Fitting a nanobody to a helix-turn-helix regulator

A single leucine, set in a loop among charged residues, threonines and alanines, offered the only large hydrophobic side chain at this binding site. It belonged to the target, a helix-turn-helix transcriptional regulator from Microbacterium, and the binder was a nanobody. All structures and binding effects here are model predictions, and experiments might show otherwise.

Target sequence: MTDGTAQIADKTRGVAAEKRLSQETIAATLGISRQAVNARFTGKVPFTAPEILTLAEATDLPVSRFFPERAS

Starting nanobody: QVQLQESGGGLVQPGGSLRLSCAASGRTSSNYAMGWFRQAPGKGREFVASINWISGSTDYTDSVKGRFTISRDNAKNTMYLQMNNLKPEDTATYYCARQKLVTPRMRESYVNHWGQGTQVTVSS

Residues are numbered sequentially along each chain, not by an antibody scheme. The starting nanobody met the target through its third binding loop, CDR3, using K100, L101, V102, Y110 and N112. Both L101 and Y110 rested against that target leucine, L21. Each step was made on, and compared with, the best design so far, called the parent.

Step 1. The substitution was R to Y at position 98, where the arginine only grazed the target's E57. Computed binding went down, and the parent stayed. The variant could not be placed reliably on the target, so the cause was unclear, though losing a positive charge near a glutamate may have mattered.

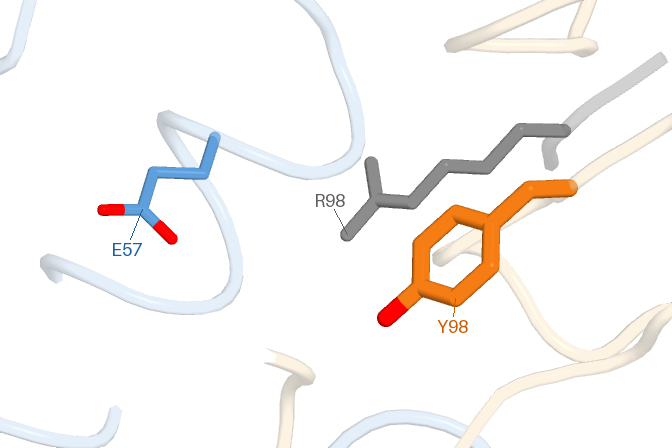
R to Y at position 98 is shown near target E57, with the old side chain gray, the new one orange and the target blue. The close-ups each come from a single predicted structure, whose polar contacts are dashed; the text goes by what most predictions agree on, which may be fewer bonds.

Step 2. K to R at position 100 replaced a lysine that lay against the target's E57 and A58. This design was predicted to bind better and became the parent. R100 kept both contacts, adding a salt bridge to E57 and a hydrogen bond to the backbone of target T29. Arginine's broad, charged tip carries several hydrogen bond donors, which probably let it serve both partners at once.

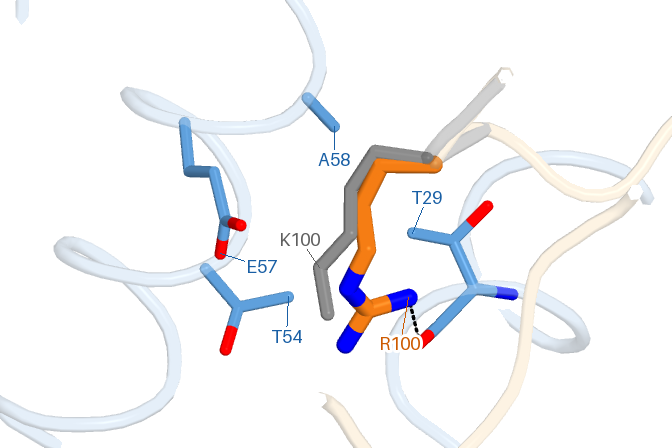
K to R at position 100 is shown with target T29, T54, E57 and A58.

Step 3. V to P at position 102 changed a valine that touched the target's A28 and T29 and hydrogen bonded to T29 through its own backbone. Computed binding fell sharply, so valine remained. No dependable bound structure emerged. Proline lacks a backbone NH and restricts the chain's shape, either of which could have disrupted the bond to T29.

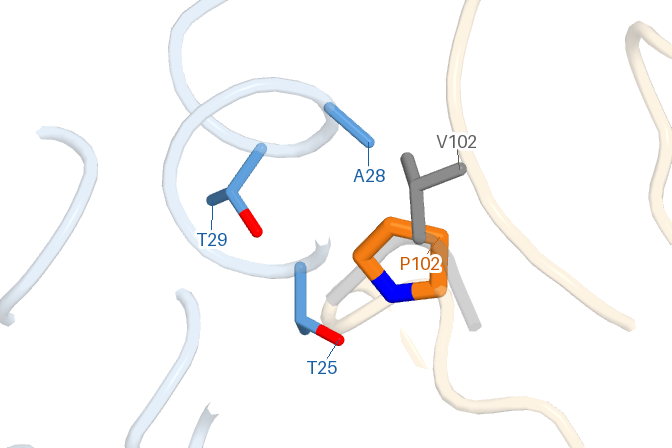
V to P at position 102 appears beside target T25, A28 and T29.

Step 4. Two substitutions came together, R to A at position 100 and V to G at position 102. The arginine had engaged target T29, E57 and A58, and the valine A28 and T29. The pair was predicted to diminish binding greatly and was dropped. A100 touched only A58, G102 kept only the backbone hydrogen bond, and the binder's N112 lost its hold on target D60. Trimming both side chains probably removed too much of the interface, though their shares could not be separated.

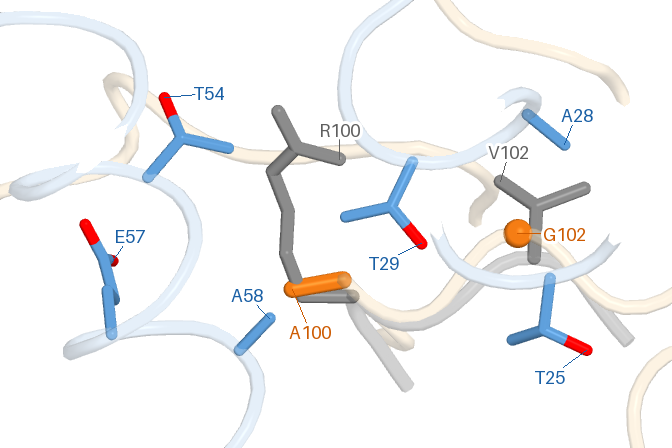
R to A at position 100 and V to G at position 102 are drawn with target residues including A28, T29, E57 and A58.

Step 5. R to T at position 100 exchanged the arginine that spanned target T29, E57 and A58 for a short polar residue. The variant was predicted to bind far worse, and R100 stayed. Threonine still touched E57 and A58 and hydrogen bonded to E57, but the salt bridge and the bond to T29 were gone, as was the bond from binder Y110 to target K19. A neutral hydrogen bond apparently could not replace arginine's charge and reach.

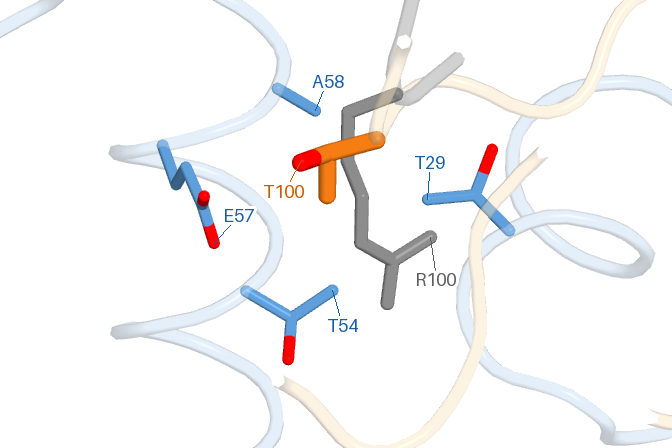
R to T at position 100 is shown with target T29, T54, E57 and A58.

Step 6. V to I at position 102 added one carbon to the side chain resting on target A28 and T29. Computed binding went up, making this the new parent. I102 had the same partners and the same backbone hydrogen bond, so no new contact explained the gain. The larger side chain may have covered that stretch of helix more fully.

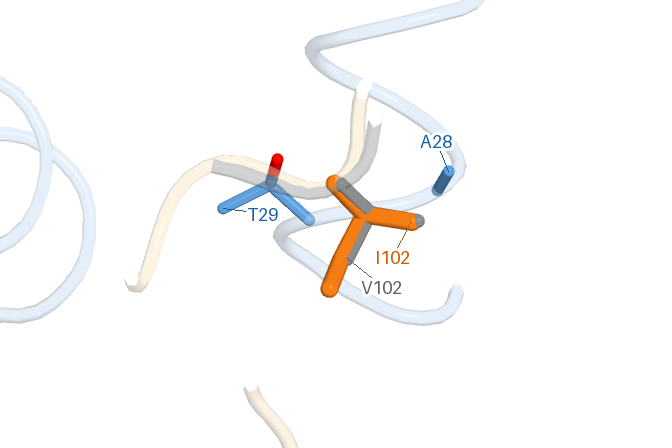
V to I at position 102 appears beside target A28 and T29.

Step 7. L to M at position 101 altered the leucine lying against target L21 and A58. The substitution was predicted to diminish binding and was not kept. Methionine retained both contacts and also reached target T25 and T29, so touching more residues was not enough. Leucine's compact, branched shape may have fitted better, with less flexibility to give up on binding.

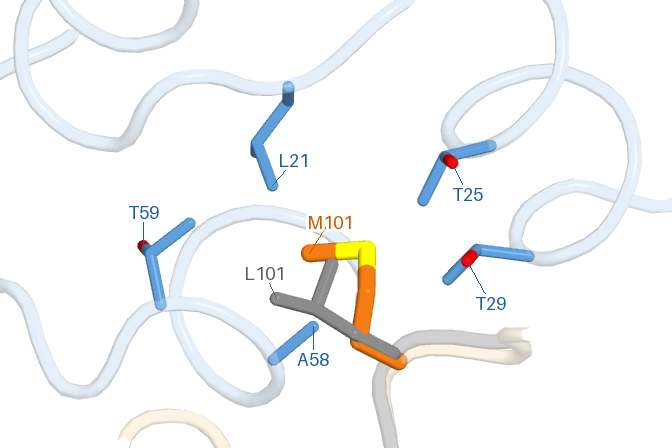
L to M at position 101 is drawn among target L21, T25, T29, A58 and T59.

Step 8. L to N at position 101 put an amide where leucine met target L21 and A58. Computed binding dropped steeply, and L101 was retained. The model gave no trustworthy placement for the variant. Asparagine is close to leucine in size, so its polarity was the likely problem against two nonpolar side chains.

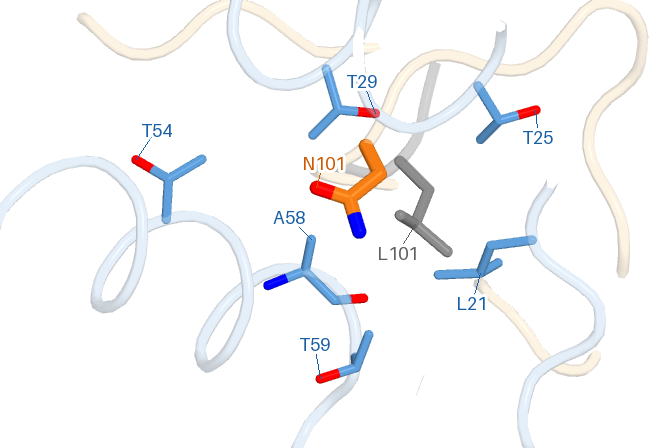
L to N at position 101 is laid onto the parent's pose, with target residues including L21, T29 and A58.

Step 9. I to M at position 102 was paired with T to G at position 103. The isoleucine had sat on target A28 and T29, while the threonine just brushed T25. This design was predicted to bind much worse and was set aside. M102 preserved the contacts of isoleucine, G103 had no lasting contact, and binder Y110 lost its bond to target K19. A more flexible side chain, a looser backbone or both could have been responsible.

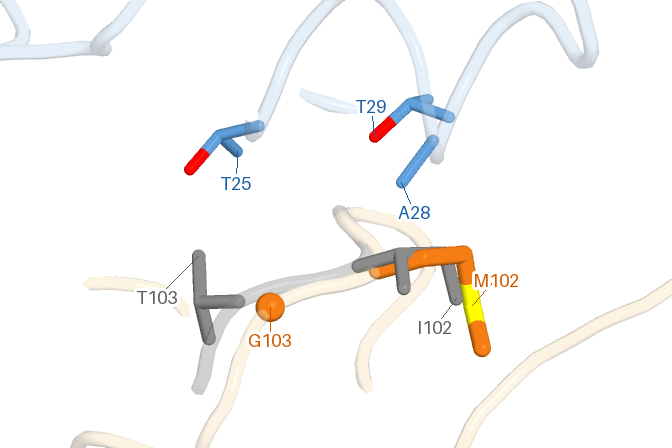
I to M at position 102 and T to G at position 103 are shown with target T25, A28 and T29.

Step 10. A to I at position 33 came with I to L at position 102. The alanine, in CDR1, had no regular contact with the target, while the isoleucine lay on target A28 and T29. Together they were predicted to boost binding, and both entered the parent. I33 made no steady contact either, and L102 kept the same packing and backbone bond, leaving the gain unexplained by contacts. A better fit at 102 and indirect support from 33 were both possible.

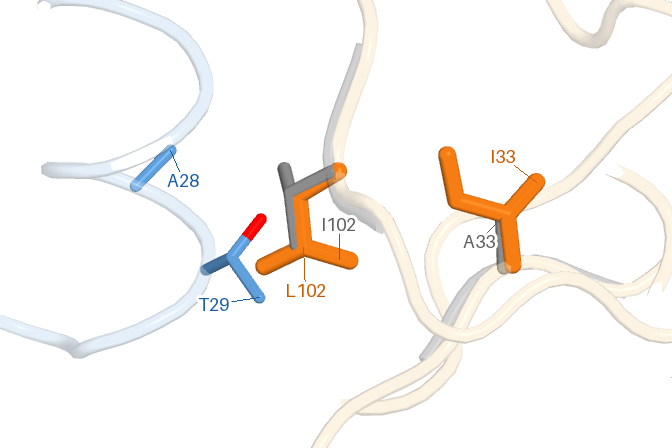
A to I at position 33 and I to L at position 102 are shown with target A28 and T29.

Step 11. This step combined L to V at position 102 with Y to W at position 110. The leucine had touched target A28 and T29, while the tyrosine leaned on target L21 and hydrogen bonded to the backbone of K19 and R20. Computed binding went far down, and neither was kept. V102 held the contacts of leucine, but W110 made no stable contact. Tryptophan, bulkier and lacking a hydroxyl, was the likelier cause, although valine may have contributed.

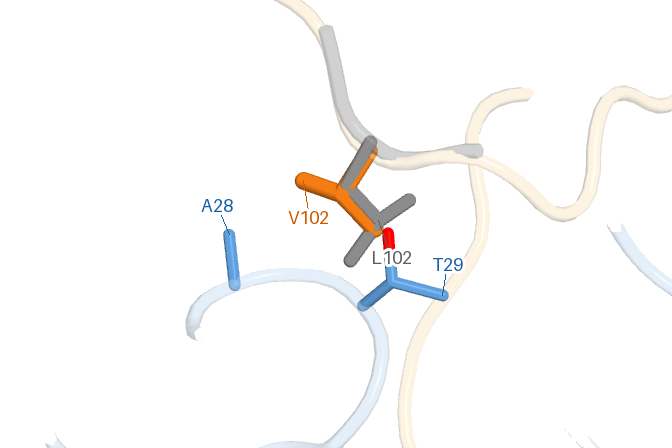
L to V at position 102 appears beside target A28 and T29.

Step 12. R to W at position 100 was joined by T to Q at position 103. The arginine had bonded to target T29 and E57 and touched A58, and the threonine by now rested on target T25. The result was predicted to bind far worse, leaving the parent unchanged. Its bound structure was too uncertain to interpret. Tryptophan could not have supplied the salt bridge, but either larger residue might also have crowded the site.

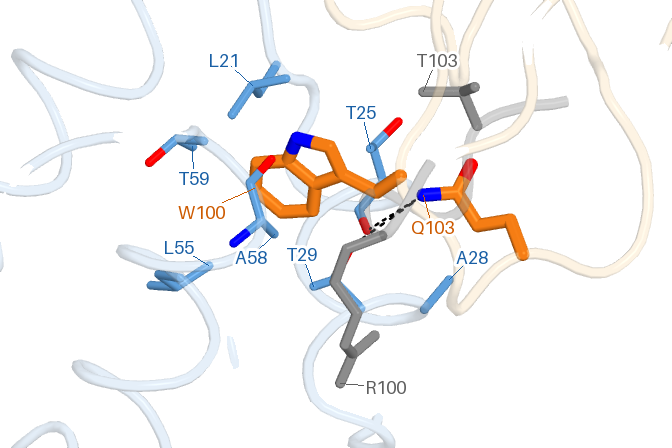
R to W at position 100 and T to Q at position 103 are drawn with target residues including T25, T29 and A58.

Step 13. I to S at position 54 changed a residue in the binder's CDR2 that had no persistent target contact. Computed binding stayed about level, and the parent kept isoleucine. Serine found no partner either, which probably explained why such a different side chain mattered so little.

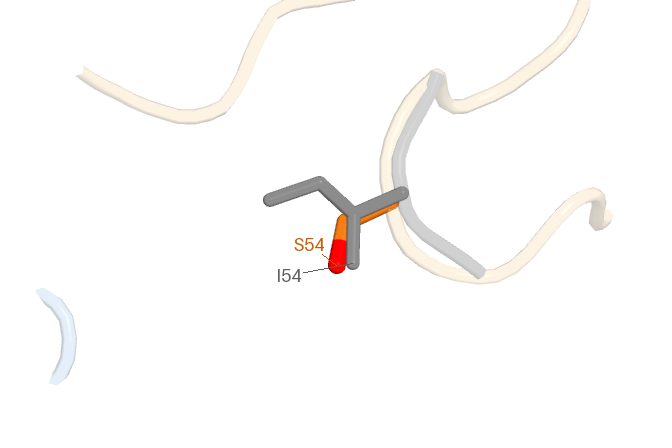
I to S at position 54 is shown with no target residue close enough to draw.

Step 14. M to I at position 106 and R to L at position 107 altered two CDR3 residues, neither in steady contact with the target. The variant was predicted to bind about as well as the parent and was not adopted. Neither new residue engaged the target. Binder Y110 lost its bond to target R20, suggesting that this one bond was dispensable or its loss was offset.

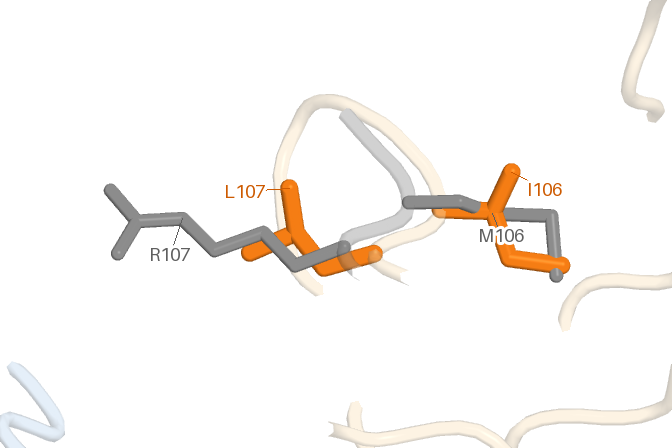
M to I at position 106 and R to L at position 107 are shown with no target residue near enough to draw.

Step 15. Y to N at position 110 replaced the tyrosine that lay on target L21 and bonded to the backbone of K19 and R20. Computed binding fell a long way, so tyrosine stayed. N110 held none of those contacts. Asparagine can form hydrogen bonds, but it was probably too short to reach the target loop, and it had no ring to cover L21.

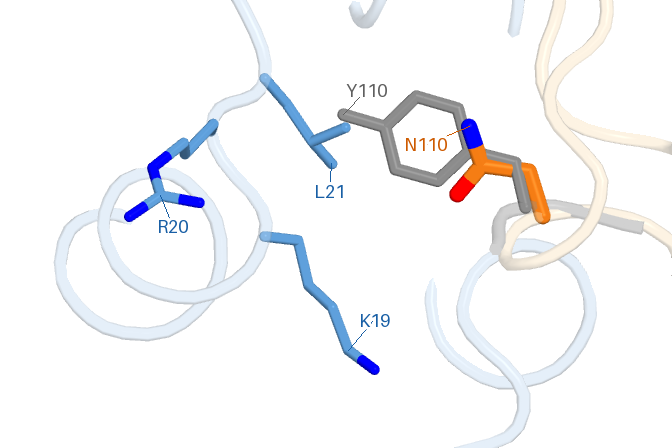
Y to N at position 110 is drawn with target K19, R20 and L21.

Step 16. M to I at position 106 was tried alone, on a methionine with no regular target partner. Computed binding was essentially unchanged, and the parent stood. I106 also made no lasting contact, consistent with a position outside the interface.

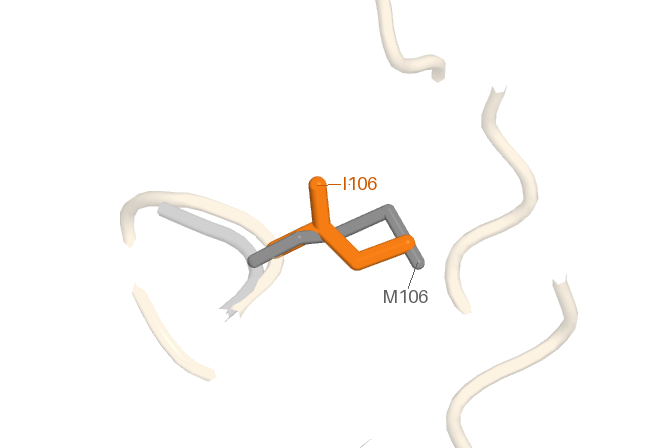
M to I at position 106 is shown with no target residue close enough to draw.

The best design was the one from step 10, predicted to bind far better than the start and with a confidently modelled interface. Its net changes were A to I at position 33, K to R at position 100 and V to L at position 102.

Final nanobody: QVQLQESGGGLVQPGGSLRLSCAASGRTSSNYIMGWFRQAPGKGREFVASINWISGSTDYTDSVKGRFTISRDNAKNTMYLQMNNLKPEDTATYYCARQRLLTPRMRESYVNHWGQGTQVTVSS

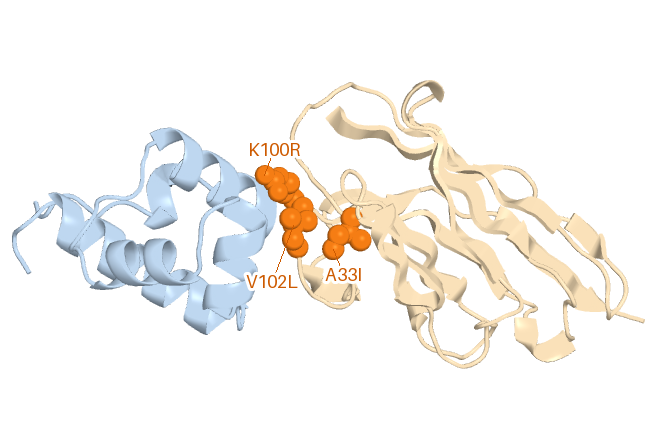
The whole final complex is shown with the target pale blue, the binder pale orange and the side chains that differ from the start as orange spheres.

Against this target, the predictions favored an interface carried by binder positions 100 to 102 and 110. Position 100 did best with arginine, long and positive enough to link target E57 with the backbone of T29. Position 101 favored leucine against target L21 and A58. Position 102 suited a branched hydrophobic residue over target A28 and T29, with its backbone bond intact: isoleucine beat valine, and leucine did better still when accompanied by I33. Position 110 favored tyrosine, with a ring for target L21 and a hydroxyl for the neighboring backbone. Binder T103 on target T25, and binder N112 on target A58 and D60, completed the interface, though neither was tested alone.

The predictions argued against short side chains at 100, methionine or asparagine at 101, proline at 102, tyrosine at 98 and giving up Y110. The substitutions at binder positions 54, 106 and 107 made little difference to computed binding.